# Covering a greasy surface that holds an arginine: a binder for an alpha/beta hydrolase fold-3 protein

How does a small protein grip a surface that is mostly oily but not entirely so? The target is an alpha/beta hydrolase fold-3 domain-containing protein from leotiomyceta, a large group of fungi, and the sequence here may be one domain of it. Every structure and every change in binding below is computed by a model that judges predicted interfaces; nothing is measured.

Target sequence: MGESAGGNLAAAVALLARDRGLAPPLAKQILIYPMLDDRNSSKGIGPVCVWDEVDNVTGWTAYLGHEPGRSGVPMFAAPARAESVEGLPPLYLDVGQLDLFMLEDLEYATRFVNAGIETELHVYPGLLHGFDALVPSYPTSKMAMENRFRAIRKLNRDSHVNSGSISTRFENL

The site is built largely from target helices and loops. Leu9, Ala12, Val13, Leu16 and Ala17 offer apolar surface, as do Leu22, Phe76 and Ala77. Among them stand Asn8, which can hydrogen-bond, and Arg20, which carries a positive charge. A binder has to cover the grease without ignoring the polar groups.

The binder is a 72-residue minibinder that meets this site mainly through its helices 2, 3 and 4.

Starting design: MSEEFKKLSPKQQKSLQAILDKIEEVKSGNPTQELFEAIDSDMASFLAENVESDIEASRIFMKIVISKMDSN

In silico complex, binder last:
Amino acid sequence: MGESAGGNLAAAVALLARDRGLAPPLAKQILIYPMLDDRNSSKGIGPVCVWDEVDNVTGWTAYLGHEPGRSGVPMFAAPARAESVEGLPPLYLDVGQLDLFMLEDLEYATRFVNAGIETELHVYPGLLHGFDALVPSYPTSKMAMENRFRAIRKLNRDSHVNSGSISTRFENL
Amino acid sequence: MSEEFKKLSPKQQKSLQAILDKIEEVKSGNPTQELFEAIDSDMASFLAENVESDIEASRIFMKIVISKMDSN
């Protein structure tokens, strides 16, 4: 689970776990306006952007040690570059519609849907990057926190079911 | 692990090194749910502590962790 750059790392951990043969997969990915694609060509839109196009190039350059968008950037740096999402955990992803990452996050989530992986996606109209920190009392920010908490609660229930009891497994369905 | 790692505080260095050791363990051994969950939780804790108060430490952390995941 992680937000912004932490969402990048959470997605990278899921890729590493899959590629190292962890079975079963991690129970869920919880990605909160994640930074996934160094090839992002979206421009800062509208009024004040918390993380704009210039910030994004600077941040990627610092992470990669070179300019973003080159060939050969590893998927652990830029999870959107993964050739396949098959075998990755169920996805929860949320993002504001005015976030620089909105399109890359939609594209990533779409790959999960196409692969038949359980996917919960929220795109919140009119919200910027980090909206839950910027406007925590706004009704949509509270709803986003509830959605994330619900996804975490389901994870805890599923982990309890997977503790090895067959009867427990059926009783919790 | 060099000049950038040395810019971190001793506490930050200890936290980062513990994460790198766990990443090495999942890369060279039998990966477990607990190790990946610990890596995820420890990374989230590092960023939660440092992203606002020490953005340079957070950038160094990201770079080193990503490089460790990618190395052979």
């Amino acid at each position: 689970m992680g937000e912004s750059a932490g969402g990048n790392l959470a997605a990278a951990v899921a890729l590493l776990a899959r590629d190292r043969g962890l079975a079963p997969p991690l129970a869920k990915q919880i990605l909160i306006y994640p930074m996934l694609d160094d090839r992002n060509s979206s421009k800062g839109i509208g009024p004040v952007c918390v993380w704009d196009e210039v910030d994004n190039v600077t941040g990627w350059t610092a992470y990669l040690g070179h300019e973003p968008g080159r060939s050969g950037v590893p998927m652990f740096a830029a999870p959107a570059r993964a050739e396949s999402v098959e075998g990755l955990p169920p996805l929860y992803l949320d993002v504001g519609q005015l976030d620089l990452f909105m399109l890359e996050d939609l594209e990533y989530a779409t790959r999960f849907v196409n692969a038949g992986i359980e996917t919960e996606l929220h795109v919140y109209p009119g919200l910027l990057h980090g909206f839950d920190a910027l406007v925590p009392s706004y009704p949509t920010s509270k709803m986003a926190m509830e959605n994330r908490f619900r996804a975490i609660r389901k994870l805890n229930r599923d982990s309890h079911v997977n503790s090895g009891s067959i009867s427990t497994r059926f009783e919790n369905l | 692990m060099s000049e950038e790692f040395k810019k971190l505080s001793p506490k930050q260095q200890k936290s980062l090194q513990a994460i790198l050791d766990k990443i090495e363990e999942v890369k060279s051994g039998n990966p477990t749910q607990e190790l990946f969950e610990a890596i995820d939780s420890d990374m989230a804790s590092f960023l939660a502590e440092n992203v606002e108060s020490d953005i340079e430490a957070s950038r160094i952390f990201m770079k080193i962790v990503i490089s460790k995941m990618d190395s052979n």

This is the first template. A mutant that beats it becomes the new template; otherwise the template stays.

## Proline 31 to alanine, with phenylalanine 61 to serine

For binding to the target, is the mutant with proline 31 to alanine and phenylalanine 61 to serine an upgrade or a downgrade? In the template, the binder's Pro31 lies in the loop between helices 2 and 3 and rests against the target's Arg20. Phe61, on helix 4, covers the target's Leu9.

A downgrade, the model predicts. It finds no clear placement for either new side chain, so there are no new contacts to read. Both mutations remove apolar surface, which probably hurts, but the pair can't be separated. The template stays.

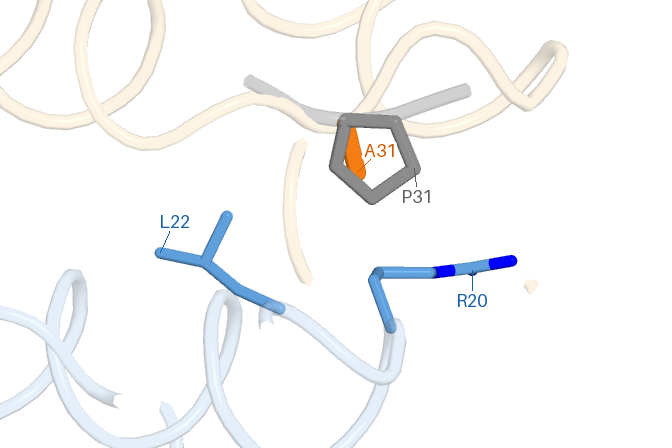
Proline 31 to alanine, laid onto the template's pose, with the target's Arg20 and Leu22; old side chain gray, new one orange, target residues blue. Here and below, any dashes link polar atoms that lie close in one sampled model; the text goes by what most predictions agree on, which may be fewer bonds.

## Isoleucine 23 to valine, glutamine 33 to tryptophan, isoleucine 66 to valine

What is the expected binding outcome of isoleucine 23 to valine, glutamine 33 to tryptophan and isoleucine 66 to valine together? Ile23, on the binder's helix 2, only grazes the target's Leu16. Gln33, on helix 3, covers Leu22, and its side chain hydrogen-bonds to the backbone of Pro24 and Pro25. Ile66, on helix 4, sits against Ala77.

The model predicts diminished binding. None of the three new side chains gets a dependable position. Tryptophan can't easily replace both of glutamine's backbone hydrogen bonds, a plausible cost, though the other two mutations may share the blame. The template is unchanged.

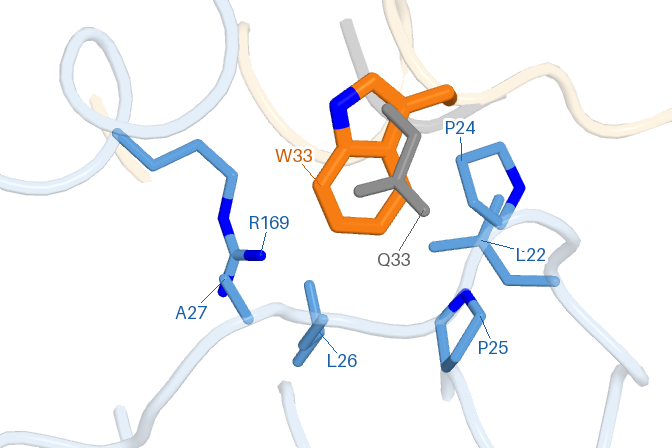
Glutamine 33 to tryptophan, with the target's Leu22, Pro24, Pro25, Leu26, Ala27 and Arg169.

## Proline 31 to valine

Would ordering proline 31 to valine give a better binder than the template? Pro31 still touches only the target's Arg20.

Yes, a far better binder, by prediction. Val31 keeps Arg20 and adds Leu22, and the binder's Val26 now meets Arg20 too. Lys27 no longer holds its like charge close to Arg20, while Gln33 gives up its hydrogen bond to Pro25. The likely gain is apolar valine meeting apolar leucine. This mutant becomes the template.

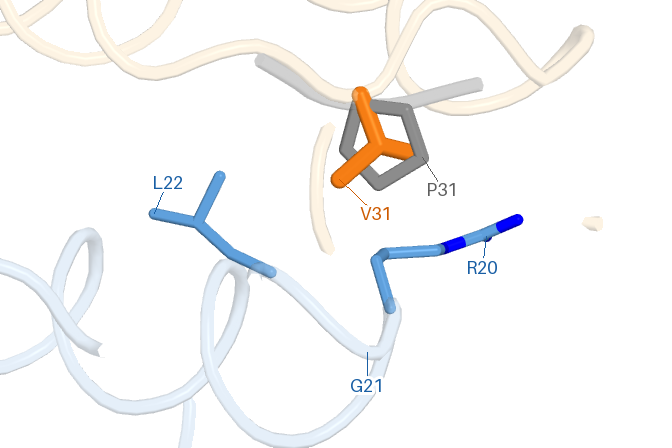
Proline 31 to valine, with the target's Arg20, Gly21 and Leu22.

## Lysine 63 to serine, with aspartate 70 to serine

Before lysine 63 to serine and aspartate 70 to serine go on the order sheet: do they hurt binding to the target? Both positions are on the binder's helix 4. Lys63 lies along the target's Tyr63, and Asp70 rests on Pro74.

Yes, predicted binding suffers. Ser63 still meets Tyr63, and its side chain gains a hydrogen bond to the backbone of Ala62. Ser70 keeps Pro74, but the binder's Arg59 loses Ala62. Perhaps short serine covers less of Tyr63 than lysine's long chain does, and the new hydrogen bond doesn't compensate. The template stays.

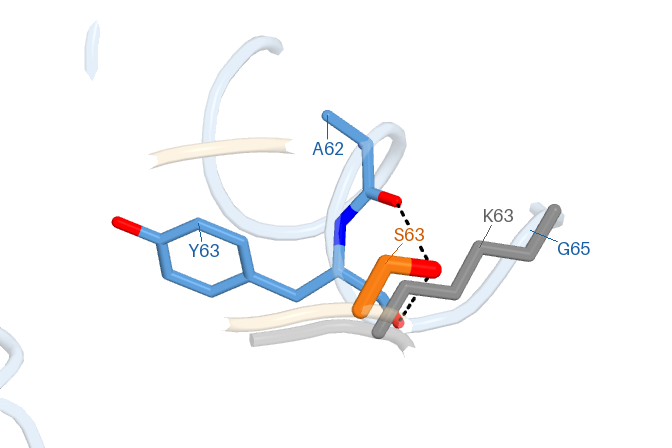
Lysine 63 to serine, with the target's Ala62, Tyr63 and Gly65.

## Methionine 69 to isoleucine

Is methionine 69 to isoleucine an upgrade over the template? Met69, on the binder's helix 4, reaches the target's Ala12 and Phe76.

No, it's a large predicted downgrade. Ile69 keeps Phe76 but trades Ala12 for Leu16. Elsewhere Phe36 gains Val13, and Lys63 lets go of Tyr63. Isoleucine is shorter than methionine, which may be why Ala12 is lost. The template keeps Met69.

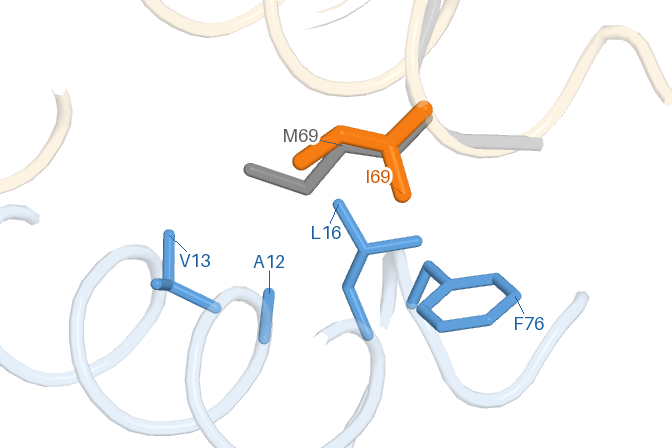
Methionine 69 to isoleucine, with the target's Ala12, Val13, Leu16 and Phe76.

## Isoleucine 66 to leucine

Would you keep the isoleucine 66 to leucine mutant or drop it? Ile66 sits against the target's Ala77, and leucine is an equally oily side chain of the same size.

Drop it; binding is predicted to suffer badly. Yet Leu66 holds Ala77 and even adds Leu9. The contacts don't explain the loss. The two side chains differ only in where they branch, so shape is the one suspect. Ile66 stays in the template.

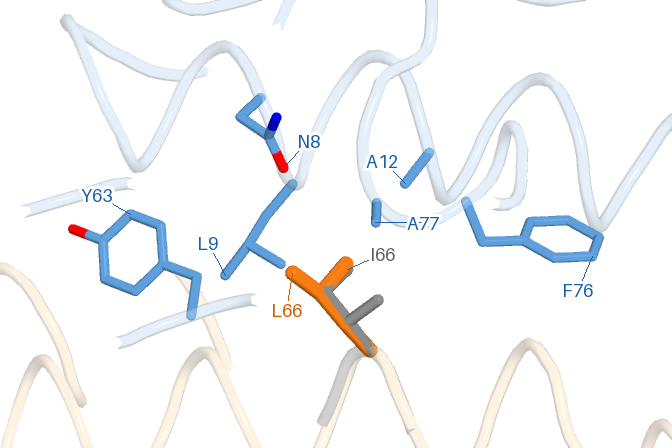
Isoleucine 66 to leucine, with the target's Asn8, Leu9, Ala12, Tyr63, Phe76 and Ala77.

## Glutamate 52 to aspartate, methionine 62 to phenylalanine, lysine 63 to serine

Is the mutant with glutamate 52 to aspartate, methionine 62 to phenylalanine and lysine 63 to serine an upgrade or a downgrade? Glu52, on the binder's helix 3, has no lasting contact with the target. Met62, on helix 4, nestles among the target's Ala5, Asn8, Leu9 and Tyr63, and neighbouring Lys63 also touches Tyr63.

A downgrade, and a large one by prediction. The model can't place the new side chains with confidence, so neither the cause nor the culprit can be read from contacts. The template stands.

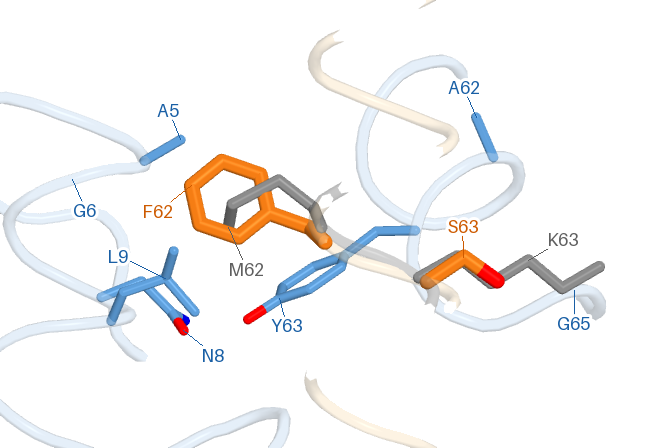
Methionine 62 to phenylalanine and lysine 63 to serine, laid onto the template's pose, with the target's Ala5, Gly6, Asn8, Leu9, Ala62, Tyr63 and Gly65.

## Phenylalanine 36 to isoleucine, methionine 62 to histidine, aspartate 70 to serine

What is the expected outcome of phenylalanine 36 to isoleucine, methionine 62 to histidine and aspartate 70 to serine? Phe36, on the binder's helix 3, covers the target's Leu16, Ala17 and Leu22. Met62 has the four neighbours just named, and Asp70 has Pro74.

The model predicts tighter binding. His62 keeps all four neighbours and adds a hydrogen bond to Asn8. Ile36 holds Ala17 and picks up Leu26, while Ser70 stays on Pro74. Nearby, Val26 reaches Leu16, and Ile39 and Asp40 reach Val13. Histidine's polar ring suits asparagine, a likely contributor, but the three mutations share the credit. All three enter the template.

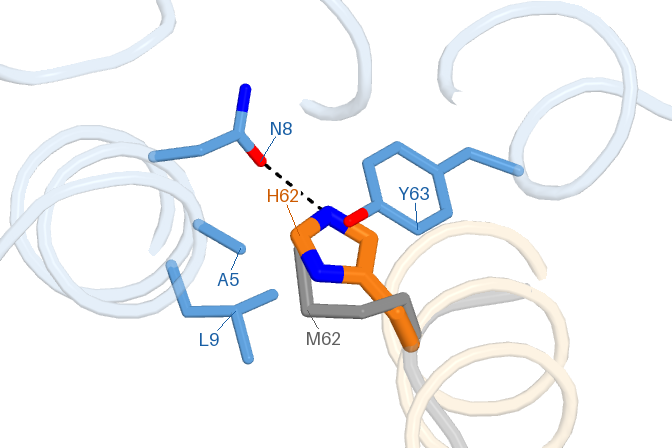
Methionine 62 to histidine, with the target's Ala5, Asn8, Leu9 and Tyr63.

## Valine 31 to aspartate

Would ordering valine 31 to aspartate give a better binder? Val31 touches the target's Arg20, which is positively charged, and Leu22, which is apolar. Aspartate would bring a negative charge to both.

No, a far worse binder, by prediction. Asp31 has no reliable placement. A charged side chain is a poor partner for Leu22, and that probably outweighs any attraction to Arg20. Val31 stays.

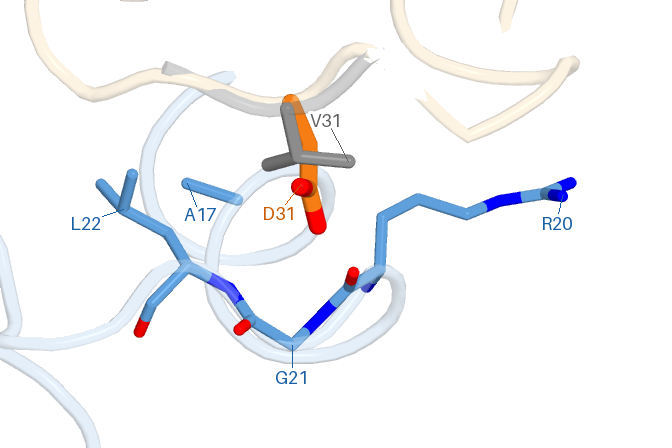
Valine 31 to aspartate, laid onto the template's pose, with the target's Ala17, Arg20, Gly21 and Leu22.

## Leucine 47 to glycine

Does leucine 47 to glycine hurt binding to the target? Leu47, on the binder's helix 3, makes only light contact with Ala5, Gly6 and Leu9.

Yes, predicted binding suffers heavily, more than such light contact would suggest. The pose of the mutant is unclear. Glycine has no side chain and tends to loosen helices, so the damage may lie partly in the binder itself. The template keeps Leu47.

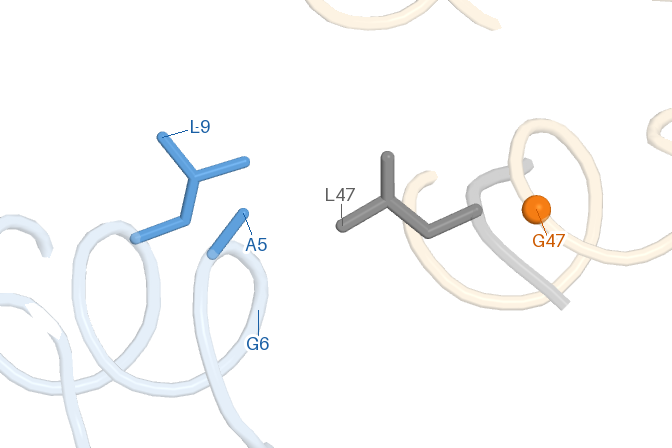
Leucine 47 to glycine, laid onto the template's pose, with the target's Ala5, Gly6 and Leu9.

## Aspartate 40 to tryptophan, with histidine 62 to tryptophan

Is the double mutant, aspartate 40 to tryptophan and histidine 62 to tryptophan, an upgrade over the template? Asp40, on the binder's helix 3, meets Val13, and its side chain hydrogen-bonds to the backbone of the target's Met1. His62 has Ala5, Asn8, Leu9 and Tyr63, plus its hydrogen bond to Asn8.

No, it's a large predicted downgrade, despite plenty of contact. Trp40 covers Gly6, Leu9, Ala10 and Val13. Trp62 keeps the Asn8 hydrogen bond and adds Trp60 and Ala77, but loses Ala5. Meanwhile Met69 gains Leu16, Ile39 loses Val13, Phe61 loses Leu9 and Ile66 loses Tyr63. Two bulky rings may be disturbing their neighbours. The template stays.

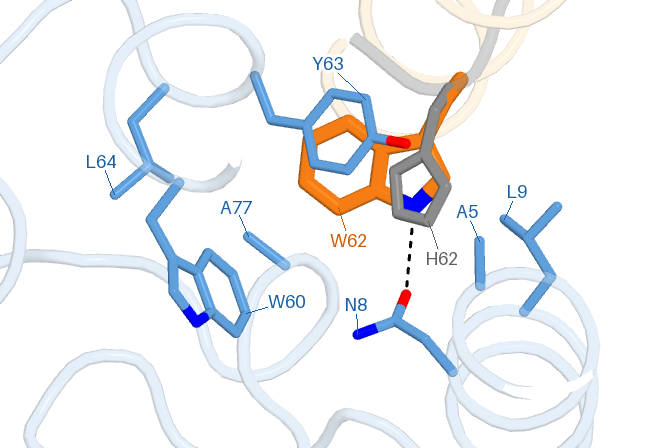
Histidine 62 to tryptophan, with the target's Ala5, Asn8, Leu9, Trp60, Tyr63, Leu64 and Ala77.

## Glutamate 37 to lysine, with isoleucine 66 to valine

Would you keep the mutant with glutamate 37 to lysine and isoleucine 66 to valine, or drop it? Glu37, on the binder's helix 3, just brushes the target's Leu26. Ile66 now covers Tyr63, Phe76 and Ala77.

Either way; predicted binding hardly shifts. Lys37 brushes Ser165 instead. Val66 keeps Phe76 and Ala77 but loses Tyr63, and Ile39 and Asp40 both leave Val13. Valine is nearly as oily as isoleucine and also branched, which may be why the pair is tolerated. With no gain, the template stays as it is.

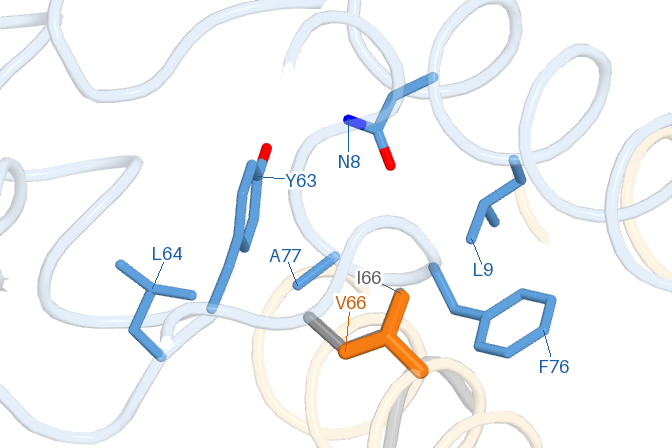
Isoleucine 66 to valine, with the target's Asn8, Leu9, Tyr63, Leu64, Phe76 and Ala77.

## Lysine 27 to glutamate, with methionine 43 to leucine

Are lysine 27 to glutamate and methionine 43 to leucine together an upgrade or a downgrade? Lys27, on the binder's helix 2, lies against the target's Arg20 and hydrogen-bonds to it through its own backbone. Met43, on helix 3, covers Leu9 and Val13.

An upgrade, the model predicts. Glu27 stays against Arg20 and forms a salt bridge with it, though the backbone hydrogen bond goes. Leu43 keeps only Leu9. Met69 gains Leu16, while Ile39 and Asp40 lose Val13 and Phe61 loses Leu9. Pairing opposite charges is the likeliest benefit, but leucine 43's share is unknown. Both mutations join the template.

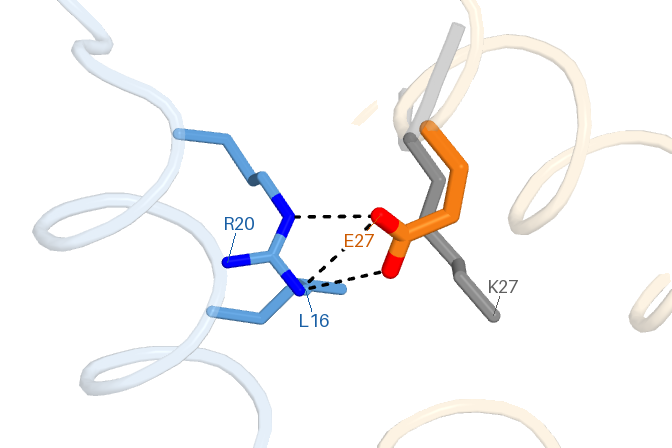
Lysine 27 to glutamate, with the target's Leu16 and Arg20.

## Aspartate 40 to leucine, alanine 48 to tyrosine, histidine 62 to methionine

What is the expected outcome of aspartate 40 to leucine, alanine 48 to tyrosine and histidine 62 to methionine? Asp40 hydrogen-bonds to the backbone of Met1, and His62 to Asn8. Ala48, on the binder's helix 3, has no lasting contact.

The model predicts much diminished binding. Leu40 moves onto Val13, Tyr48 finds no steady partner, and Met62 keeps Ala5, Leu9 and Tyr63 but loses Asn8. Lys63 also leaves Tyr63. The two lost hydrogen bonds are a reasonable explanation, though no single mutation can be blamed. The template stays.

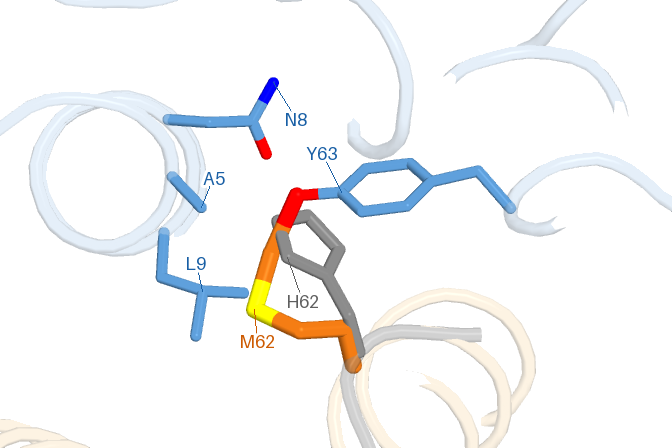
Histidine 62 to methionine, with the target's Ala5, Asn8, Leu9 and Tyr63.

## Histidine 62 to phenylalanine, isoleucine 66 to serine, serine 70 to glutamate

Would ordering histidine 62 to phenylalanine, isoleucine 66 to serine and serine 70 to glutamate give a better binder? His62 has its hydrogen bond to Asn8, Ile66 covers Tyr63, Phe76 and Ala77, and Ser70 touches Pro74.

No, a far worse binder, by prediction. Phe62 keeps Asn8, Leu9 and Tyr63 without the hydrogen bond. Ser66 retains only Ala77, and Glu70 stays on Pro74. Met69, through its backbone, and Asn72 gain hydrogen bonds to Arg20, but Val26 loses Leu16 and Lys63 loses Tyr63. Small, polar serine probably leaves apolar surface uncovered. The template is unchanged.

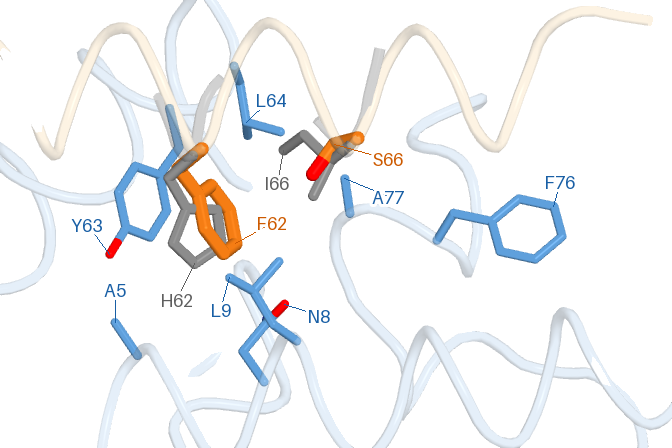
Histidine 62 to phenylalanine and isoleucine 66 to serine, with the target's Ala5, Asn8, Leu9, Tyr63, Leu64, Phe76 and Ala77.

## Glutamate 34 to lysine, with isoleucine 66 to arginine

Do glutamate 34 to lysine and isoleucine 66 to arginine hurt binding? Glu34, on the binder's helix 3, has no steady contact. Ile66 has the same three partners as before.

Yes, predicted binding suffers badly, and neither new side chain settles convincingly. Arginine brings a charge to a spot lined by Phe76 and Ala77, a likely problem, although lysine 34 may contribute. Ile66 stays in the template.

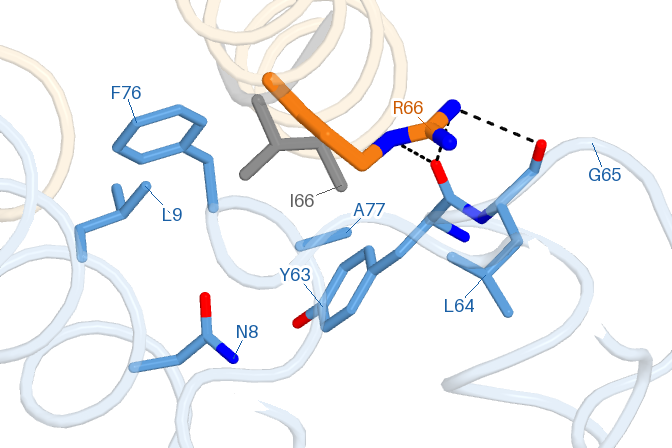
Isoleucine 66 to arginine, with the target's Asn8, Leu9, Tyr63, Leu64, Gly65, Phe76 and Ala77.

## Valine 31 to proline, aspartate 40 to glutamine, arginine 59 to lysine

Is the mutant with valine 31 to proline, aspartate 40 to glutamine and arginine 59 to lysine an upgrade over the template? Val31 covers Arg20 and Leu22, Asp40 holds the backbone of Met1, and Arg59, on the binder's helix 4, rests on Ala62.

No, it's a predicted downgrade. Pro31 and Lys59 keep their predecessors' contacts, but Gln40 swaps the Met1 hydrogen bond for contact with Val13. That lost bond is the clearest change and a possible cause, not a proven one. The template stays.

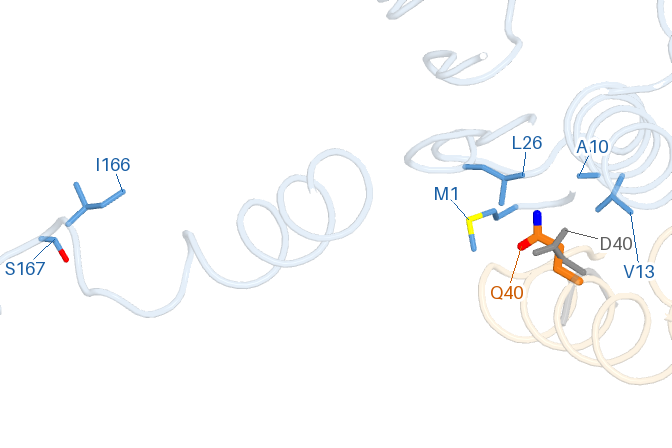
Aspartate 40 to glutamine, with the target's Met1, Ala10, Val13, Leu26, Ile166 and Ser167.

## Isoleucine 36 to tyrosine

Would you keep the isoleucine 36 to tyrosine mutant or drop it? Ile36 covers the target's Ala17, Leu22 and Leu26, all apolar.

Drop it; binding is predicted to suffer badly. Tyr36 has no trustworthy position. Its polar hydroxyl may sit poorly among those apolar neighbours. The template keeps Ile36.

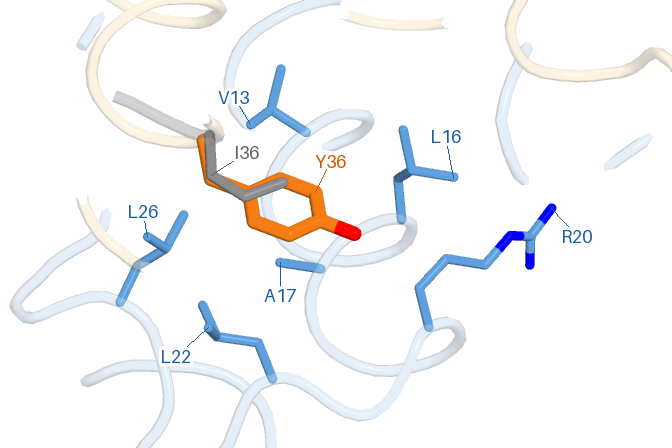
Isoleucine 36 to tyrosine, with the target's Val13, Leu16, Ala17, Arg20, Leu22 and Leu26.

## The design that remains

Which design is best overall? It is the template formed by lysine 27 to glutamate and methionine 43 to leucine, which also carries valine 31, isoleucine 36, histidine 62 and serine 70. The model predicts far better binding than for the starting design, with a confident interface.

Final design: MSEEFKKLSPKQQKSLQAILDKIEEVESGNVTQELIEAIDSDLASFLAENVESDIEASRIFHKIVISKMSSN

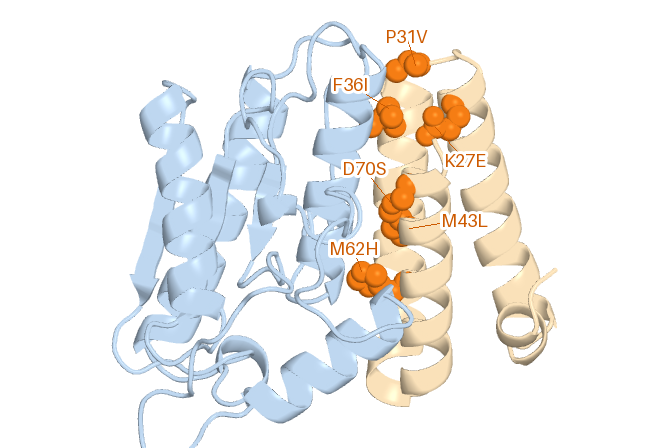
The whole final complex, target pale blue and binder pale orange, with the side chains that differ from the start as orange spheres.

## What this target wants from a binder

Which positions carry the interface? The predictions favor an apolar side chain at 31, facing Leu22 and Arg20. Valine alone beats proline there, and aspartate alone is much worse. At 36, isoleucine suits Ala17, Leu22 and Leu26, and tyrosine does not.

At 66, isoleucine serves best against Tyr63, Phe76 and Ala77. Valine passes in one pair, leucine alone fails, and serine and arginine fail in company. Met69 and Leu47 are also worth keeping, since changing either one alone is predicted to cost a great deal.

Where does polarity belong? Glutamate at 27 can pair with Arg20, and histidine at 62 can hydrogen-bond to Asn8 while touching its apolar neighbours. Both arrived in mixed company, so their individual credit is unproven. Tryptophan at 62 keeps that hydrogen bond and its mutant still fares badly, so the bond alone is not enough. Aspartate at 40 holds the backbone of Met1, and every mutant that replaces it is predicted to do worse, always alongside other mutations. The case for lysine at 63 is similar: serine there does worse both times, but never alone.

What should be avoided? The predictions warn against charge facing Leu22, and probably against charge or small polar groups near Phe76 and Ala77. They also caution against counting contacts: leucine 66 and the paired tryptophans touch plenty of the target, and are still predicted to bind much worse.